# Shaping a nanobody interface against a MoaD family protein

The target is a MoaD family protein from Syntrophomonadaceae, possibly one domain of it. The site covers a largely hydrophobic strand surface, its polar rim and the C-terminal tail.

Target sequence: MKVLFFATLRKVTGCTETEVHGPADLEGVLRELGARYGSAFKEKVFPDGQLSRDVMVMINGHAVEHLGGSKAVVNEDDTIAIFPRLAGG

Starting nanobody (VHH): QVQLQESGGGLVQAGGSLRLSCAASGSLLGLILMGWYRQAPGKEREFVAAIFSGGETYYADSVKGRFTISRDNAKNTVYLQMNSLKPEDTAVYYCAVFLYRGGPKEYWGQGTQVTVSS

A model of the two together, with the target as the first chain:
């Protein structure tokens, strides 16, 4: 699955997009990204193993709040977009 | 390439209303969201509201129930209806368009000033 980073998240990850393969839900995707990008990513996006209120996450054009949050099902062809609530300046 | 033109900002008393508009020119193929951020002096630009390509809307907690985002697909225009305005809503409001086209792209408007007097 493809993961897109917008606004200040691009600075945290150093890229605009990446790929994640294997996980079946959003939590698994976020754990892989946390391992990949380190504590700055985890604290902004996935603090203490929970999806942050400081980001918005979309799967295929739909907000994850309506798909089960961090338990939202993901497929290998999905596009996940992550947006910070604070976009810098 | 996408260009964004905001309008509708101004000075209003607390409790008043304003309606912001953002007209997008160019193709919106690959659209992910259209939305609004705002920046008060000395602060970071913060999220206000968005409408996702699937039609779902999303609001910051500080504006929920007072602001309404909507989209006119025929005009490629997004609107922010701002009711029950408070002095803390004073900021420059920026339109944003995020899309995927050979990679993720983000476009920002020039900003429109909203000032809410007590």
């Amino acid at each position: 699955m493809k993961v897109l980073f917008f606004a200040t998240l691009r600075k945290v990850t150093g890229c605009t997009e990446t790929e994640v393969h294997g996980p079946a839900d959003l939590e698994g995707v976020l754990r892989e990204l946390g391992a990949r990008y380190g504590s700055a990513f985890k604290e902004k996006v996935f603090p203490d193993g929970q999806l942050s209120r400081d980001v918005m996450v979309m799967i295929n054009g739909h907000a994850v709040e309506h798909l089960g949050g961090s338990k939202a099902v993901v497929n290998e062809d999905d596009t996940i977009a992550i947006f910070p609530r604070l976009a810098g300046g | 390439q996408v260009q964004l033109q905001e309008s509708g900002g101004g000075l209003v008393q607390a409790g008043g209303s304003l309606r912001l508009s953002c007209a997008a020119s160019g193709s919106l193929l690959g659209l992910i969201l259209m939305g609004w951020y705002r920046q008060a002096p000395g602060k970071e630009r913060e999220f206000v509201a968005a409408i996702f390509s699937g039609g779902e809307t999303y609001y910051a907690d500080s504006v929920k129930g007072r602001f309404t985002i909507s989209r006119d697909n025929a005009k490629n225009t997004v609107y922010l209806q701002m009711n029950s305005l408070k002095p803390e809503d004073t900021a420059v409001y920026y339109c944003a368009v995020f899309l995927y086209r050979g990679g993720p792209k983000e476009y920002w408007g020039q900003g429109t000033q909203v000032t809410v007097s007590s």

Numbering runs sequentially along each chain, without an antibody scheme. All structures and outcomes here are model predictions, untested by experiment. Each variant carries one or two binder mutations and is compared with the running best from which it is made.

## CDR3 and the N-terminal strands

The first variant puts histidine in place of Gly103 and leucine in place of Lys105. Predicted affinity falls sharply, so the starting design stays. Originally, Gly103 only grazes target Glu17, and Lys105 grazes target Phe6 and Arg10. The variant cannot be placed reliably on the target, leaving no contacts to explain the drop.

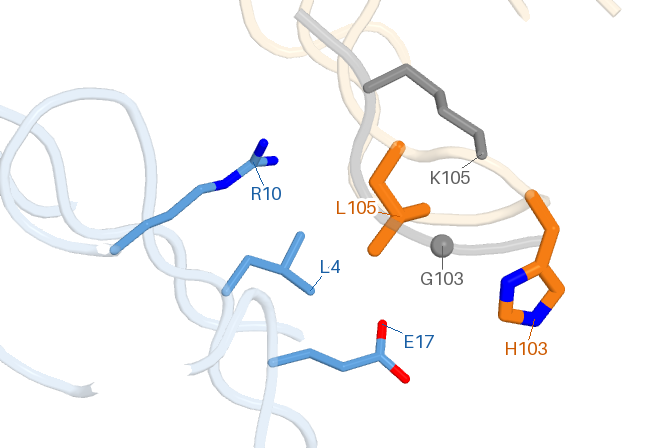
Leucine in place of Lys105 and histidine in place of Gly103, with old side chains gray, new ones orange, and target Leu4, Arg10 and Glu17 blue. Throughout, dashed lines are the polar contacts of just the one model drawn; the text goes by what most predictions agree on, which may be fewer bonds.

With proline in place of Tyr100, computed binding goes down and the mutation is dropped. The tyrosine rests against target Lys2 and Leu4 and hydrogen-bonds to Lys2 and Glu17. No dependable binding geometry emerges with proline, which lacks that reach and may also distort the loop.

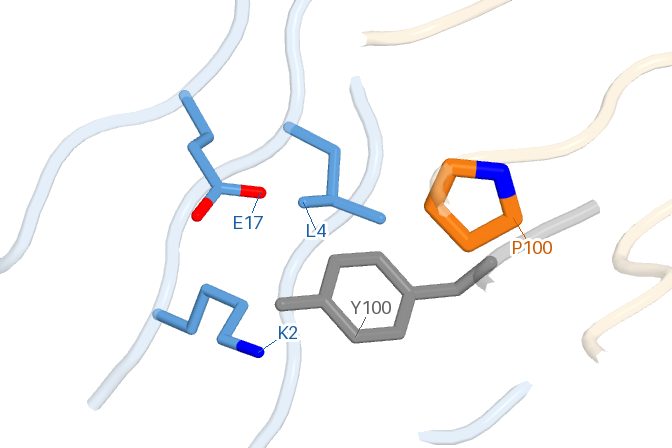
Proline in place of Tyr100, with target Lys2, Leu4 and Glu17.

## The CDR2 and CDR3 sides of the site

Aspartate in place of Glu56, together with histidine in place of Gly103, is favored by the calculation and becomes the running best. Asp56 keeps glutamate's contact with target His62 and its hydrogen bond to the Ala63 backbone, adding packing and a hydrogen bond with target His66. Binder Gly54 gains a backbone hydrogen bond to target Gly61, while His103 merely brushes target Glu17. The shorter acid may seat CDR2 closer, though neither mutation is isolated.

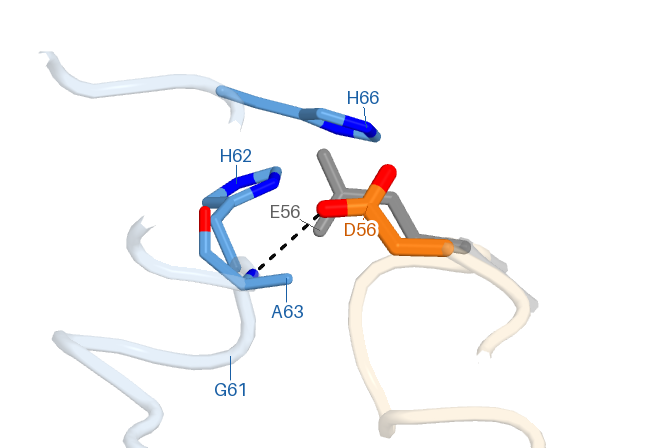
Aspartate in place of Glu56, with target Gly61, His62, Ala63 and His66.

Next come tyrosine in place of Phe98 and lysine in place of Gly102. Predicted affinity decreases greatly, and neither is kept. Either ring lies against target Phe6 and Phe83, and position 102 stays marginal. However, binder Arg45 loses its backbone bond to target Gly88, and binder Glu106 its packing on target Phe6 and Arg10. A hydroxyl may be costly in this greasy patch, but the lysine could also be responsible.

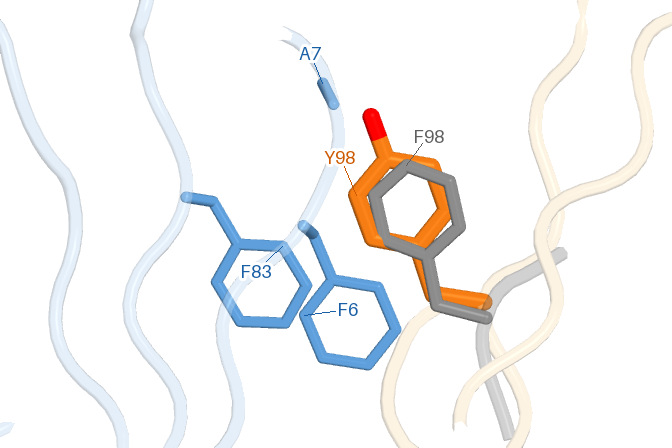
Tyrosine in place of Phe98, with target Phe6, Ala7 and Phe83.

Leucine in place of Tyr100 is inferior by the score and is set aside. It preserves packing against target Leu4 but gives up both the hydrogen bond and the packing with target Lys2. Binder Asp61 also loses its salt bridge to target Arg53.

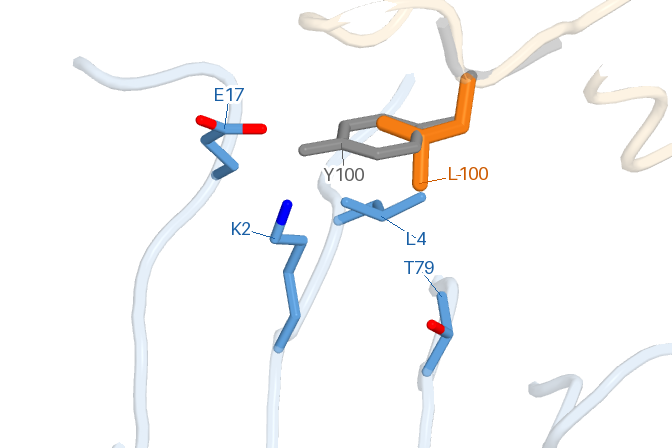
Leucine in place of Tyr100, with target Lys2, Leu4, Glu17 and Thr79.

With asparagine in place of Gly54 and serine in place of Gly102, predicted affinity falls, so both glycines stay. Asn54 hydrogen-bonds to target His62 and the Gly61 backbone, replacing glycine's backbone-to-backbone bond, while Ser102 hardly meets the target. Meanwhile binder Asp56 loses its bond to target Ala63 and its packing on His66. The new hydrogen bonds may come at a neighbor's expense.

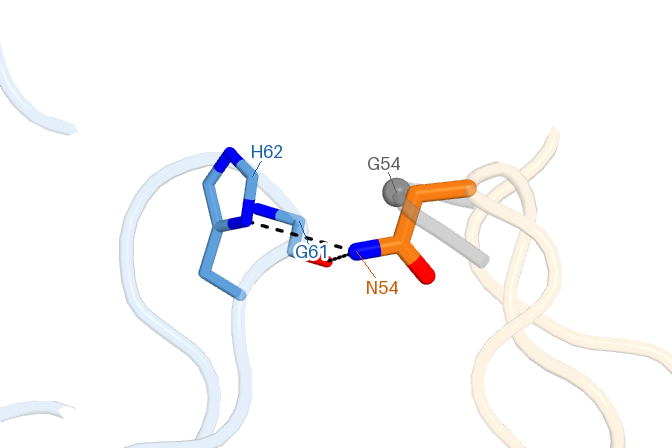
Asparagine in place of Gly54, with target Gly61 and His62.

With asparagine in place of Tyr58 and tryptophan in place of Tyr59, predicted affinity rises, and both carry forward. Position 58 still sits against target Met56 but trades its contacts with target Glu65 for a hydrogen bond to Arg85. Trp59 grazes that arginine, where Tyr59 had no lasting contact. Binder Ile32 and Phe52 gain packing on target Phe6 and Phe83, respectively, so the pair may help by settling the hydrophobic center.

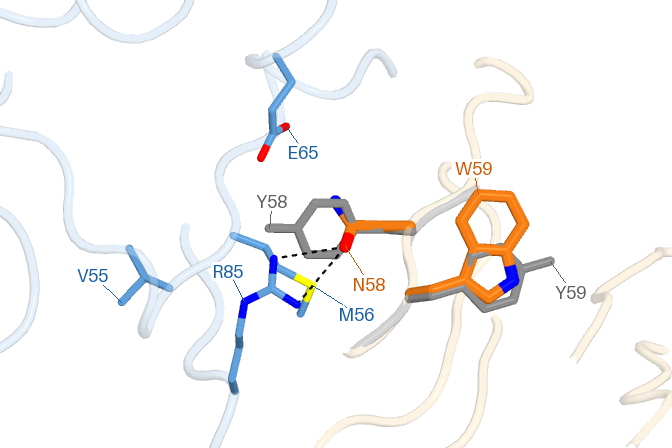
Asparagine in place of Tyr58 and tryptophan in place of Tyr59, with target Met56, Glu65 and Arg85.

Isoleucine in place of Phe52, combined with asparagine in place of Asp56, is strongly disfavored by the calculation and is discarded. Phe52 spans target Met58, Ala63 and Phe83, whereas isoleucine reaches only Met58. Asp56's network shrinks to a faint contact between Asn56 and target His66, and binder Gly54 loses its bond to target Gly61. Reduced hydrophobic coverage and lost polar anchoring could both contribute.

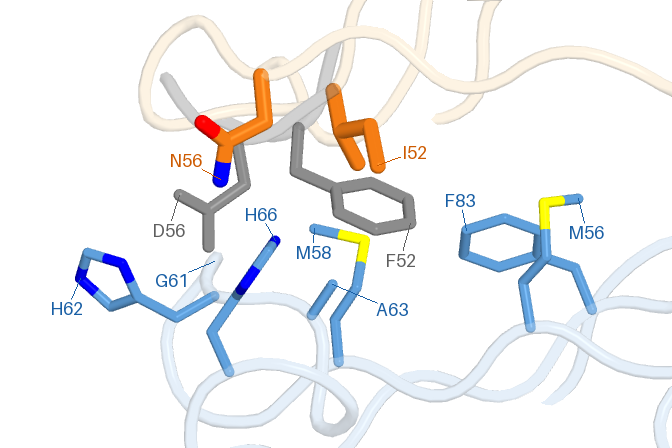
Isoleucine in place of Phe52 and asparagine in place of Asp56, with target Met58, His62, Ala63, His66 and Phe83.

## Around target Leu4 and Phe6

With leucine in place of Lys105 on its own, computed binding goes down steeply, and lysine stays. Leucine packs against target Phe6, which lysine only skims. Across the interface, though, binder Asp56 lets go of target His62, and binder Asp61 loses its salt bridge to target Arg53. The local gain may shift the whole binder, and this mutation could account for the first variant's result.

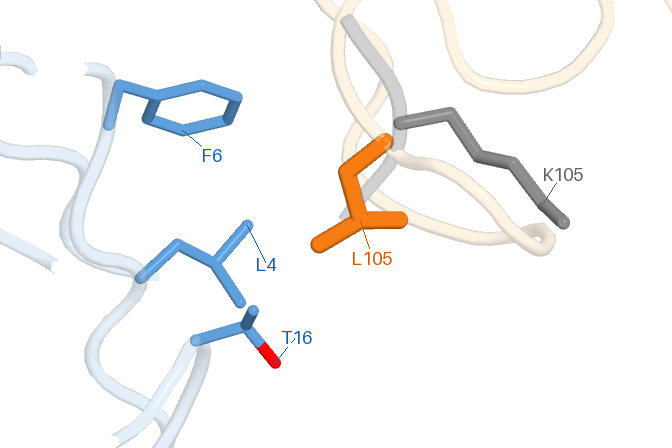
Leucine in place of Lys105, with target Leu4, Phe6 and Thr16.

Leucine in place of Tyr100 returns on the newer running best. Predicted affinity is essentially unchanged, and tyrosine is retained. Leucine again holds target Leu4 while losing Lys2, and here Glu17 too. Binder Pro104 gains a backbone hydrogen bond to target Arg10, which may compensate. The cost of a mutation evidently depends on its background.

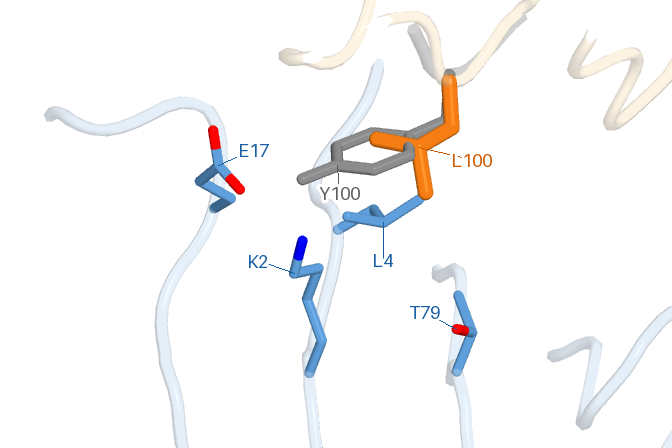
Leucine in place of Tyr100, with target Lys2, Leu4, Glu17 and Thr79.

Proline in place of Asp56 plus leucine in place of Phe98 is far inferior by the score and is not kept. The model finds no trustworthy arrangement for the complex. Proline cannot reproduce aspartate's hydrogen bonding to target His62 and Ala63, and leucine offers target Phe6 and Phe83 no aromatic face, so either could be at fault.

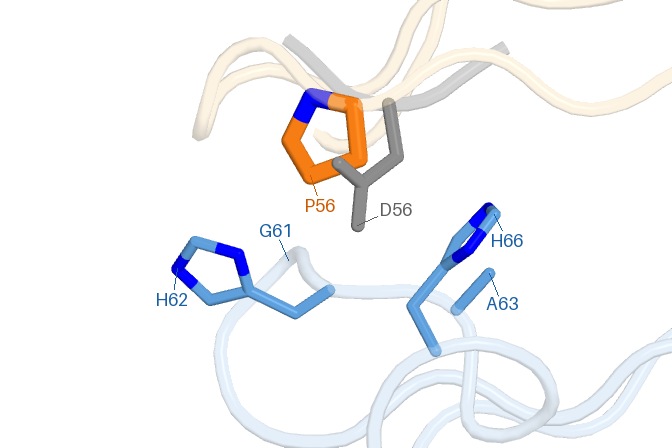
Proline in place of Asp56, with target Gly61, His62, Ala63 and His66.

## Target Phe83 and the surrounding rim

With alanine in place of Leu33, computed binding goes up, giving a new running best. The small CDR1 side chain still touches target Phe83. Binder Ile32 now reaches target Leu4, and binder Asp56 regains a hydrogen bond to target His66. Less bulk probably lets the neighboring surfaces fit more closely.

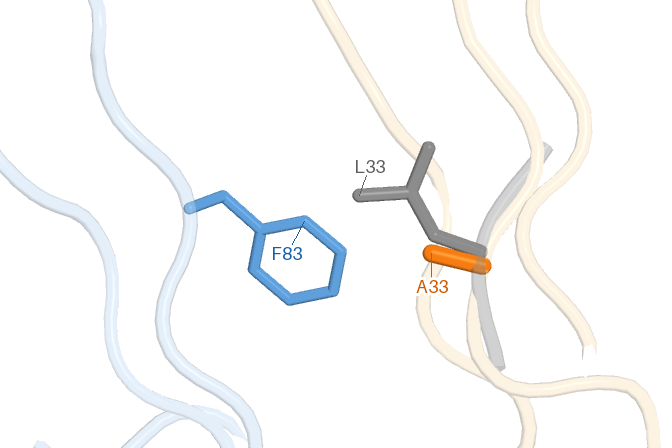
Alanine in place of Leu33, with target Phe83.

The next variant has phenylalanine in place of Ala33 and methionine in place of Glu106. Predicted affinity decreases sharply, and both are dropped. Phe33 contacts target Phe83, as alanine does, but binder Ile32 loses target Leu4. Met106 makes no stable contact, forfeiting glutamate's salt bridge to target Arg10 and hydrogen bond to the Ala7 backbone. Crowding and lost charge pairing are both plausible causes.

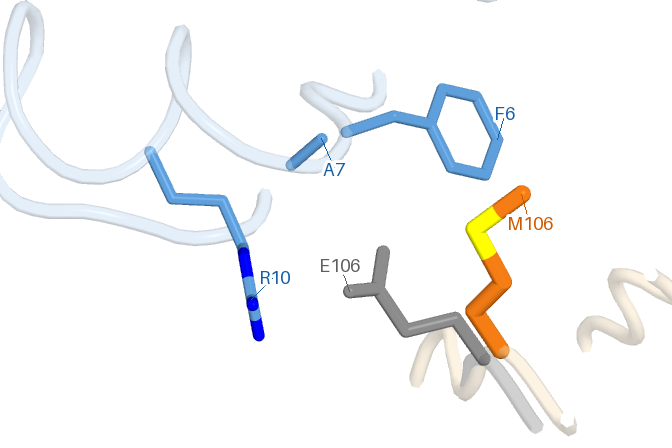
Methionine in place of Glu106, with target Phe6, Ala7 and Arg10.

Isoleucine in place of Ser53 is disfavored by the calculation, so serine remains. Serine lightly touches target Met58 and Gly61, and isoleucine brushes only Gly61. Binder Ile32 loses target Leu4, while binder Gln39 and Glu44 lose packing on the target's tail, suggesting that the extra bulk disturbs the overall seating.

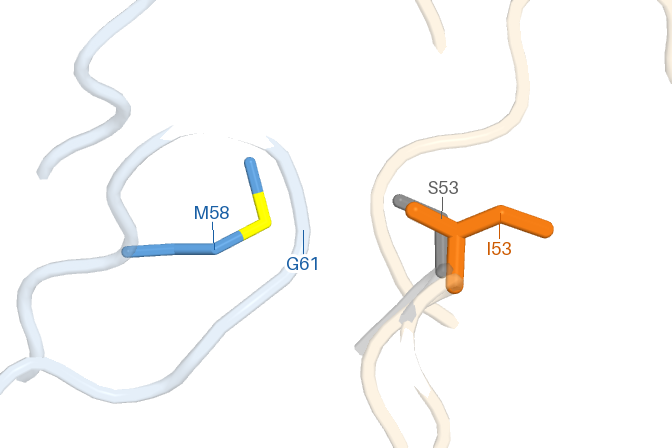
Isoleucine in place of Ser53, with target Met58 and Gly61.

With tyrosine in place of Ser53 and isoleucine in place of Glu106, predicted affinity falls a long way, and the running best stands. Tyr53 gains packing against target Met58, Asn60 and Gly61, and Ile106 lies against target Phe6 and Ala7. Yet the salt bridge to target Arg10 and the bond to Ala7 disappear, and binder Ile32 leaves target Leu4 and Phe6. The added packing apparently cannot repay these losses.

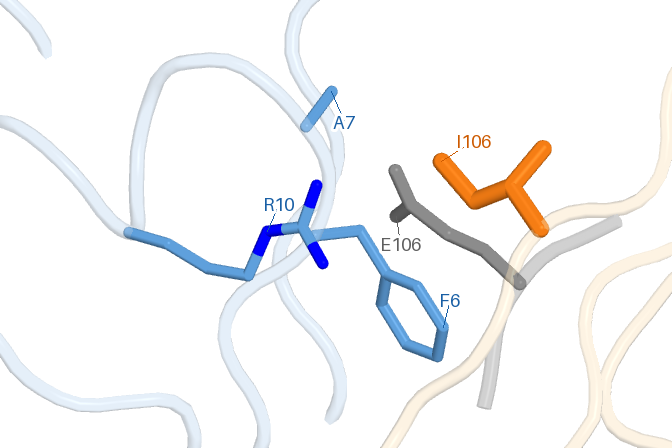
Isoleucine in place of Glu106, with target Phe6, Ala7 and Arg10.

Tyrosine in place of Trp59 with tyrosine in place of Lys105 is greatly inferior by the score and is discarded. Position 59 loses the backbone hydrogen bond it now makes to target Arg85, and Tyr105 only skims target Phe6. Binder Ile32 also slips off target Leu4 and Met58. The two mutations' effects cannot be separated.

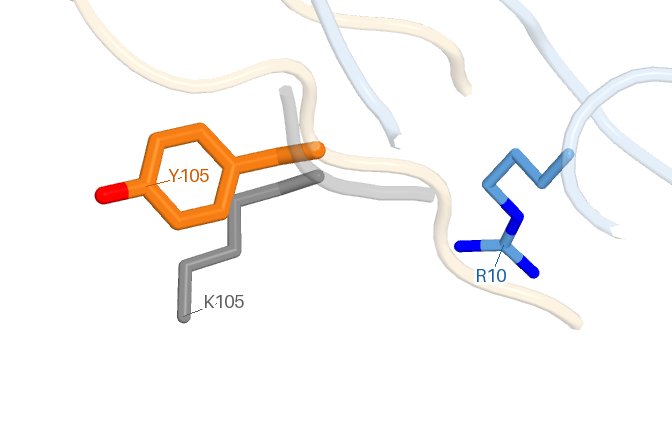
Tyrosine in place of Lys105, with target Arg10.

## The whole interface

The best design carries Ala33, Asp56, Asn58, Trp59 and His103. It is far superior to the start by the score, and its interface is modelled with confidence.

Final sequence: QVQLQESGGGLVQAGGSLRLSCAASGSLLGLIAMGWYRQAPGKEREFVAAIFSGGDTNWADSVKGRFTISRDNAKNTVYLQMNSLKPEDTAVYYCAVFLYRGHPKEYWGQGTQVTVSS

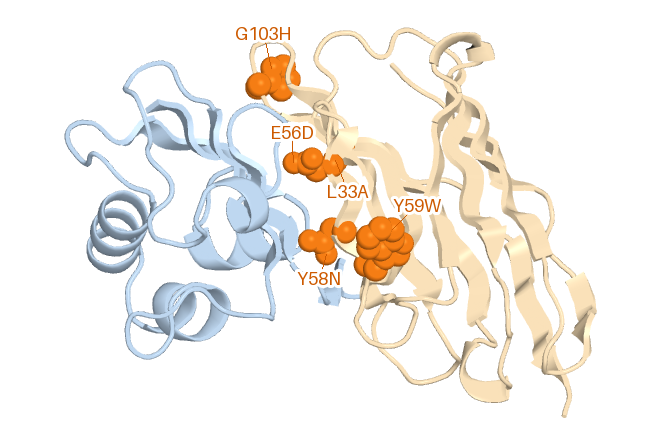
The final complex, with the target pale blue, the binder pale orange and side chains that differ from the start as orange spheres.

The predictions favor a hydrophobic center in which binder Ile32, Phe52 and Phe98 cover target Phe6, Met58 and Phe83, with a small residue at binder position 33. At the rim, they favor polar partners: Asp56 for target His62, Ala63 and His66, Glu106 for target Arg10 and Ala7, and Asn58 alongside Trp59 for target Arg85. Binder Tyr100 suits target Lys2, Leu4 and Glu17, although leucine matches it in one background. Framework residues Tyr37, Gln39, Arg45 and Phe47, never mutated here, hold the target's tail through its backbone.

The calculations argue against leucine at binder position 105, proline at 100 and added bulk at 53. Less directly, since the evidence comes from paired mutations, they discourage replacing binder Phe52, Phe98 or Gly54, or removing the acids at 56 and 106. A new local contact is worth pursuing only if the rest of the predicted interface holds.